# Substitutions in a nanobody modelled against a barstar domain protein

Target, a barstar (barnase inhibitor) domain-containing protein from Bacteroidaceae: MKGIFFVENSNEYRAPDTYLAYVSPVDDVQDLYVKLAETLDFPNYFGENWDALIDFYRDFTWIEQKAIVIFHENLSGLSDLELEKYLGCVLICLDTWSDGLEHCISFVFSHQDERRIFHILSDKMNEMRNV

Starting nanobody: QVQLQESGGGLVQAGGSLRLSCAASGSNFSDRLHGWYRQAPGKQRELLASILPLNIAIYADSVKDRFTISRDNAKNTVYLQINSLKPEDTAVYYCNSELLLDDGTYDDYWGQGTQVTVSS

Co-folded model of the target and the binder:
Amino acid sequence: MKGIFFVENSNEYRAPDTYLAYVSPVDDVQDLYVKLAETLDFPNYFGENWDALIDFYRDFTWIEQKAIVIFHENLSGLSDLELEKYLGCVLICLDTWSDGLEHCISFVFSHQDERRIFHILSDKMNEMRNV
Amino acid sequence: QVQLQESGGGLVQAGGSLRLSCAASGSNFSDRLHGWYRQAPGKQRELLASILPLNIAIYADSVKDRFTISRDNAKNTVYLQINSLKPEDTAVYYCNSELLLDDGTYDDYWGQGTQVTVSS
Repeated sequence: MKGIFFVENSNEYRAPDTYLAYVSPVDDVQDLYVKLAETLDFPNYFGENWDALIDFYRDFTWIEQKAIVIFHENLSGLSDLELEKYLGCVLICLDTWSDGLEHCISFVFSHQDERRIFHILSDKMNEMRNV
Repeated sequence: QVQLQESGGGLVQAGGSLRLSCAASGSNFSDRLHGWYRQAPGKQRELLASILPLNIAIYADSVKDRFTISRDNAKNTVYLQINSLKPEDTAVYYCNSELLLDDGTYDDYWGQGTQVTVSS
């Protein structure tokens, strides 16, 4: 899965010339929206729904850096359905920027969430390949 | 098929520095997560640093002020600069390279290791 990584939790990240978006542990979907808007510096008109998030994940025109990395420390506050919806947004984001011309995107998750996230991503990737 | 070869280890006095290199063969080097680990006698192997695509470096707290990981995609090489060495840094240092595949398995490779020995 290109652009998706699982790492051991660490508070020491170094990223010269990269926009580093760090998302602290998420309590629920509303908290996810607020934290993403804050760390990615979303424009003020963010509507706080999945469709609005997809629009911003396809845009990034307000970010000067070519390289953008989004770190999620902990997503256990999301239900499985909510996590599935968010990971759908993640996959759309990675597909949008797959040519690496205007931006290059990576999503970094914690090993704590790995089994849950991978199960959902594996199901979505299998659905895409059955076309 | 990735092959990894570490180099740059050796004997050094406390307070000294070494630069470890990990030369990779194979494809997709730039898309992989690379890491440096060490294992001292009688201890478990520990992760020291990881480097992702886009040059994001992540460090263990124990080494964050002394170690620097970097990568050179043109040379398919990962580096670990280890400074202010202490006798407790004496270990075999291993590089690792991994890629998460679409089927949920890791395409995961390890080097043979390079010995670092720090004399007091």

In the starting model, the binder's CDR2 lay against the target's strand residues F5, V7, A67, V69 and C104 and the loop around Y13. CDR1 met target K2 and F5, while CDR3 reached target M1, F6 and the helix bearing E114 and F118. Both chains are numbered sequentially, without an antibody numbering scheme.

Every structure and outcome here was predicted, and no binding was measured. Each round made substitutions in the binder's parent sequence, the best design so far, and was compared with it.

Round 1. P53V with I58L was predicted to be severely damaging. In CDR2, P53 had rested on target F5, and I58 on target V7 and Y13. The variant had no reliable pose, although both replacements were hydrophobic. Shape or loop rigidity may have mattered, but the two effects could not be separated.

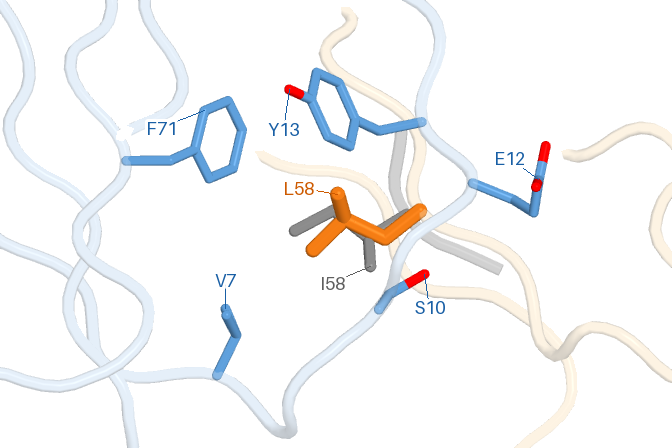
I58L near target V7 and Y13, with the old side chain gray, the new one orange and target residues blue. Each close-up shows one of several predicted models, with close polar atoms joined by dashes; the discussion ignores those that don't recur across predictions.

Round 2. I58H alone scored below the parent sequence. A polar ring replaced the aliphatic contact with target V7 and Y13, and the model could not place the binder with confidence. In this background, the isoleucine's packing was apparently hard to spare.

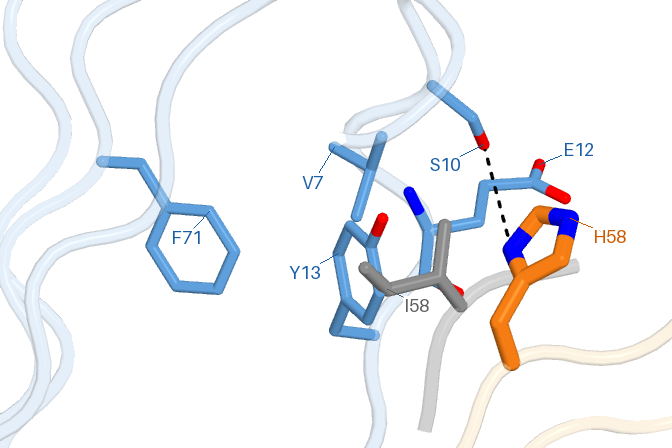
I58H with target V7, E12 and Y13.

Round 3. With L33Q, L54R and G104V, the modelled interface improved. In CDR1, Q33 traded leucine's contact with target F5 for a hydrogen bond to the target's F6 backbone. R54 kept contact with target C104 but gave up A67 and V69. In CDR3, G104 had only grazed target F118, whereas V104 nestled against target F118, L121 and S122. Covering this largely hydrophobic helix face plausibly helped, though no substitution could be credited alone. All three were carried forward.

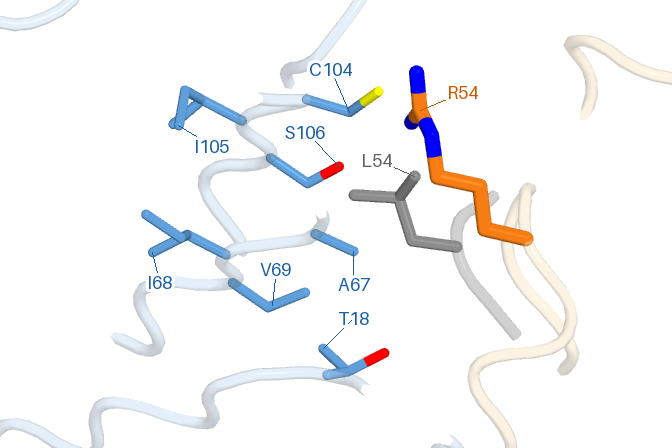
L54R with target A67, V69, C104 and S106.

Round 4. D31W, I58T and V104I scored far below the parent sequence, with no dependable pose. Binder D31 had only brushed target K2 and F5, so tryptophan added bulk at a light contact. Threonine offered less hydrophobic surface to target V7 and Y13, and isoleucine enlarged the side chain on the target helix. Any could have been responsible.

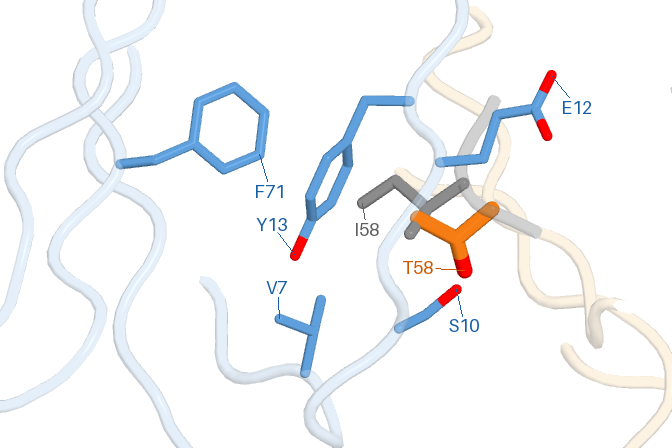
I58T with target V7 and Y13.

Round 5. Q33S with L100T made binding much less likely, by the model, and left the pose uncertain. Serine may have been too short for glutamine's bond to the target's F6 backbone. Threonine, smaller and more polar than leucine, probably suited target M1, I4 and F118 poorly.

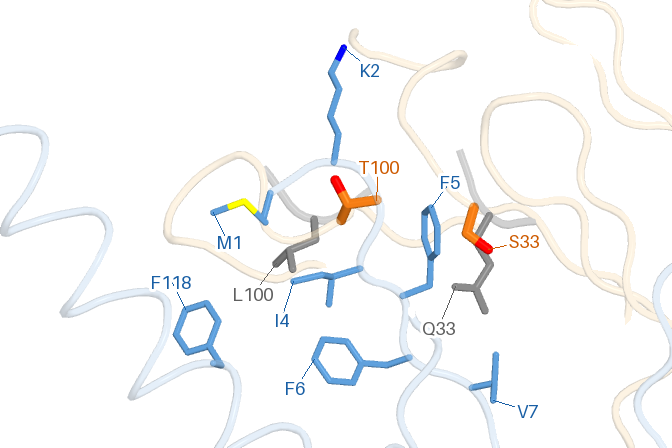
L100T and Q33S with target M1, I4, F6 and F118.

Round 6. The modelled interface deteriorated with A57T, D102N and V104G. T57 kept the main-chain pairing with target R14 and added a hydrogen bond to its backbone. However, N102 lost aspartate's bond to the target's M1 backbone, and G104 barely reached the helix that valine had covered. These CDR3 losses may have outweighed the gain.

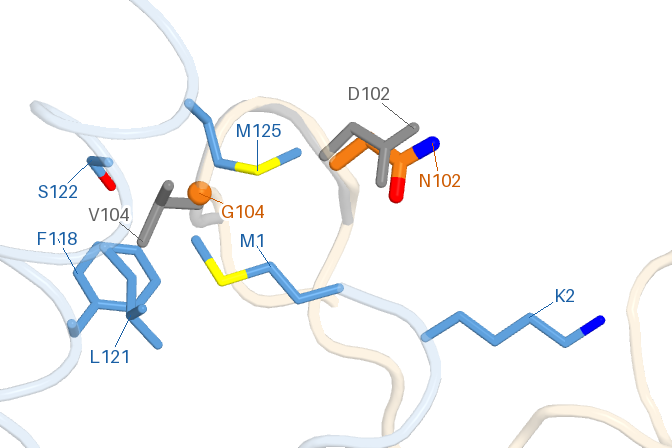
V104G and D102N with target M1, F118, L121 and S122.

Round 7. Y59D, L101I and V104D were predicted to be strongly damaging, and no trustworthy pose emerged. Binder Y59 had lain against target R14 and paired backbones with E12, while L101 hardly met target M1. The aspartates would put negative charge near target E12 and against hydrophobic F118 and L121, both plausible penalties.

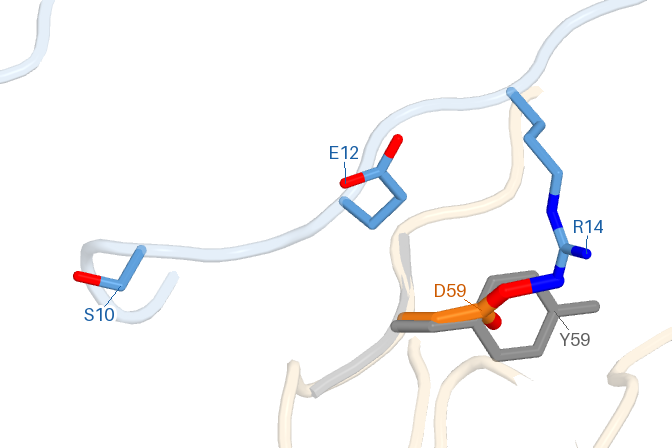
Y59D with target S10, E12 and R14.

Round 8. Q33I, P53L and Y106V scored well below the parent sequence, and the pose became unreliable. Isoleucine could not make glutamine's hydrogen bond to target F6, and leucine replaced the proline on target F5. Valine lacked the hydroxyl and ring with which binder Y106 had bonded to target E114 and covered F118. Which loss mattered most was unresolved.

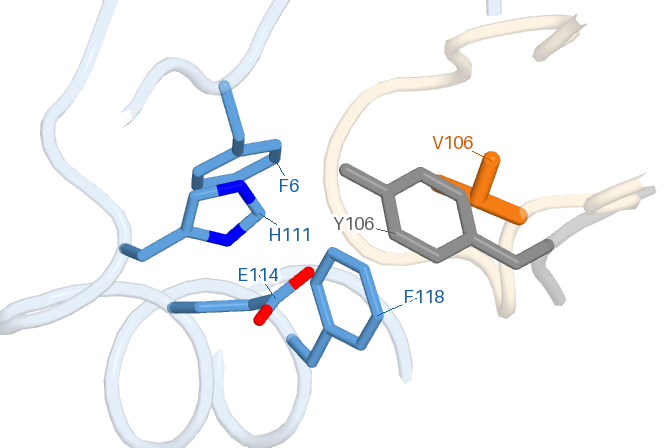
Y106V, laid onto the parent sequence's pose, with target F6, E114 and F118.

Round 9. L100Y alone left the binder far less likely to bind, by the model. Leucine had paired backbones with target M1 and fitted among M1, I4 and F118; with tyrosine, no convincing pose remained. Together with round 5, this suggested a site suited to a medium-sized aliphatic side chain.

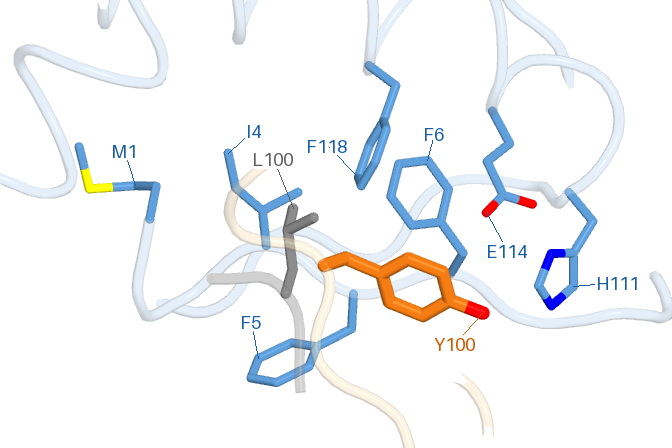
L100Y with target M1, I4, F6 and F118.

Round 10. A57I with E98R was predicted to be advantageous. In CDR2, I57 kept alanine's main-chain bond to target R14. Position 98 in CDR3 made no consistent target contact before or after, and binder K64 lost a hydrogen bond to the target's R14 backbone. The contacts did not explain the gain. Both substitutions joined the parent sequence.

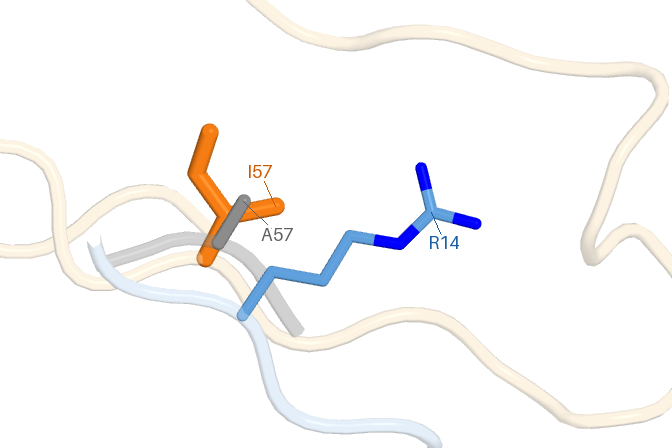
A57I with target R14.

Round 11. Y59H, L101Y and D102P scored below the parent sequence. H59 kept the backbone pairing with target E12 and added a bond to S10, but left R14. Y101 paired backbones with target M1, while P102 lost aspartate's bond there. Elsewhere, binder Y37 engaged target E8, binder Y106 lost its bond to target E114, and binder D61 approached the like-charged target E12. The new hydrogen bonds apparently did not compensate.

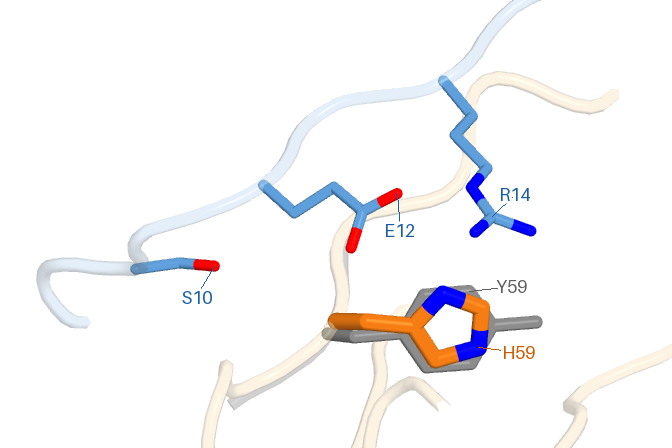
Y59H with target S10, E12 and R14.

Round 12. With D102S and D103V, the modelled interface deteriorated sharply. S102 lost the bond to the target's M1 backbone. Binder D103 had skimmed target R129, whereas V103 settled on target M125. Binder R98 gained a salt bridge with target E114, but binder V104 lost its packing on target F118 and L121. CDR3 may have shifted at the expense of better contacts.

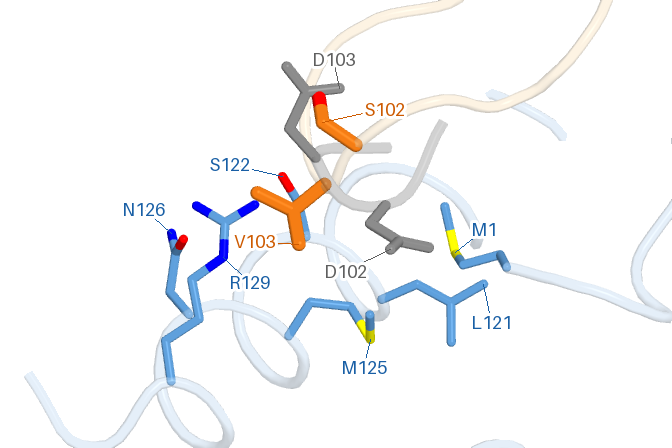
D103V and D102S with target M1, M125 and R129.

Round 13. I58H scored above the parent sequence and was kept. Histidine left target V7, retained Y13, and met N9 and E12, with a hydrogen bond to the N11 backbone. Binder D31 gained a salt bridge with target K2, and binder I56 reached target Y13. Against this, binder Y59 lost its backbone bond to target E12, and binder D61 neared that residue's like charge. The same substitution had been damaging in round 2, so the changes adopted since then presumably let histidine exploit this polar loop.

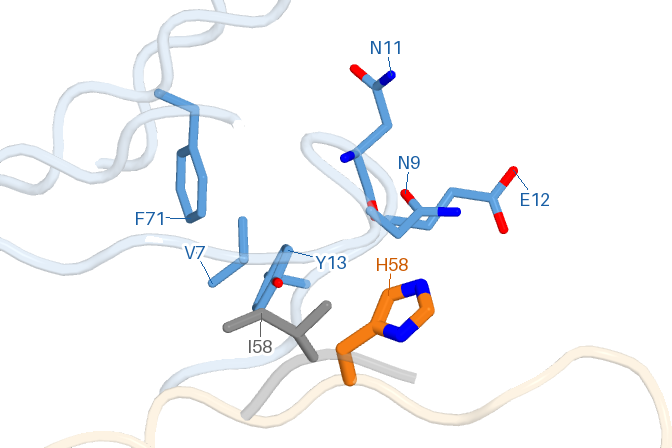
I58H with target N9, N11, E12 and Y13.

Round 14. P53D, R54N and L101K were predicted to be highly damaging, leaving no credible pose. Aspartate put charge where proline had met target F5, and lysine added charge at a marginal contact with target M1. Asparagine was probably too short to reproduce arginine's packing on target C104 and hydrogen bond to target S106.

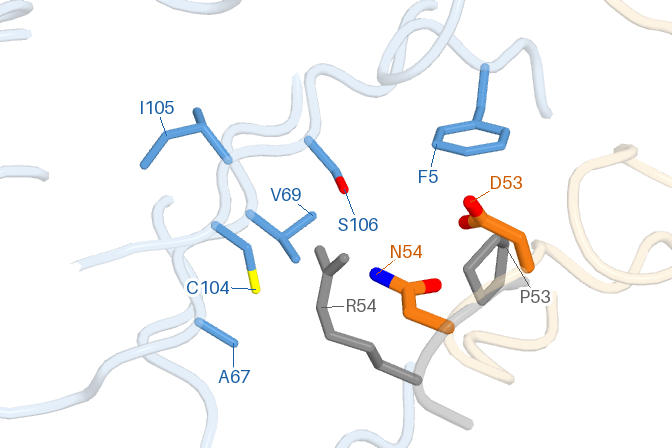
R54N and P53D with target F5, C104 and S106.

Round 15. R54N with V104Q scored far below the parent sequence. N54 made only glancing contact with target A15, C104 and S106. Q104 kept valine's helix contacts and added a bond to the target's S122 backbone. Meanwhile, binder Q33 lost its bond to target F6, and binder L47 and I56 left target E8 and A15. The interface seemed to loosen well beyond the substituted sites.

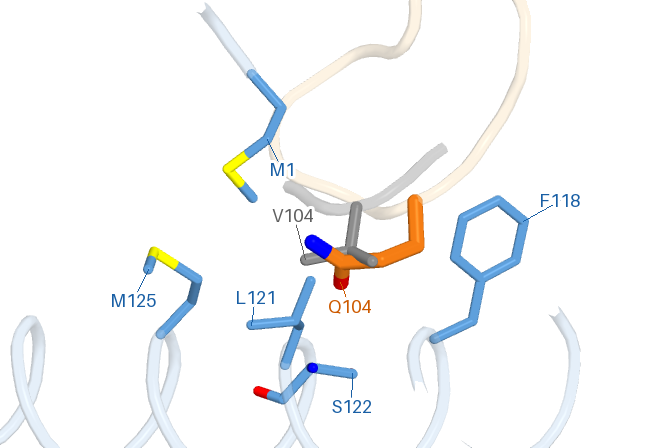
V104Q with target F118, L121 and S122.

Round 16. D31L, Y59F and L100V made binding considerably less likely, by the model. L31 forfeited the salt bridge with target K2, and F59 left target R14, only grazing E12. V100 kept its contacts with target M1 and F118 but exchanged I4 for F6. Even the two conservative substitutions altered the packing, though their share of the damage was unknown.

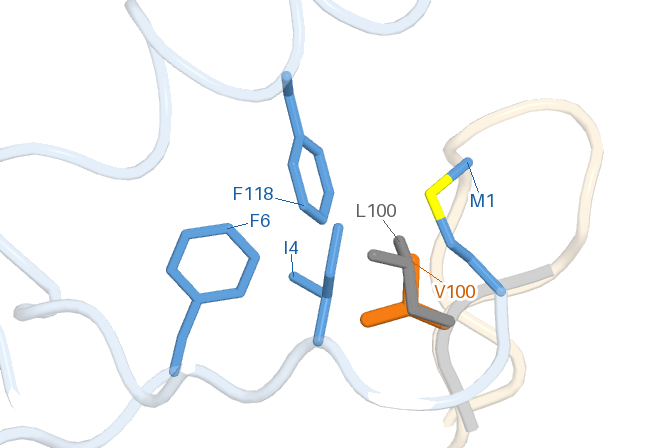
L100V with target M1, I4, F6 and F118.

The best design came from round 13 and carried L33Q, L54R, A57I, I58H, E98R and G104V. It scored far above the starting nanobody, with a confidently predicted interface.

Final sequence: QVQLQESGGGLVQAGGSLRLSCAASGSNFSDRQHGWYRQAPGKQRELLASILPRNIIHYADSVKDRFTISRDNAKNTVYLQINSLKPEDTAVYYCNSRLLLDDVTYDDYWGQGTQVTVSS

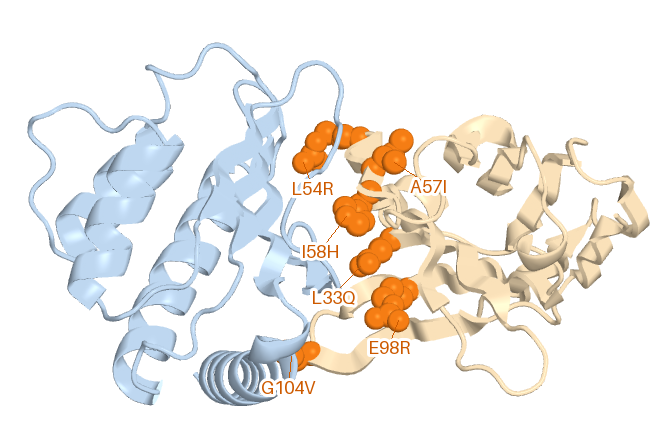
The final complex, with the target pale blue, the binder pale orange and side chains that differ from the start as orange spheres.

For this target, the predictions favored hydrophobic packing in CDR3: binder L100 among target M1, I4 and F118, and compact V104 on the target helix. Beside them, binder Y106 offered a ring and hydroxyl to target F118 and E114. In CDR2, the favored arrangement put L52 and P53 on target F5, a long polar R54 at target C104 and S106, and I56 and Y59 along the target loop. Histidine at binder position 58 was favored only in the later background. Binder Q33, I57 and D102 bonded to the target backbone, and binder D31 paired with target K2.

The predictions argued most directly against tyrosine at binder position 100. Replacing binder Q33, P53, R54, Y59, D102 or V104 also fared poorly, although always in combination with other substitutions. An added hydrogen bond or salt bridge was not enough when established contacts were lost.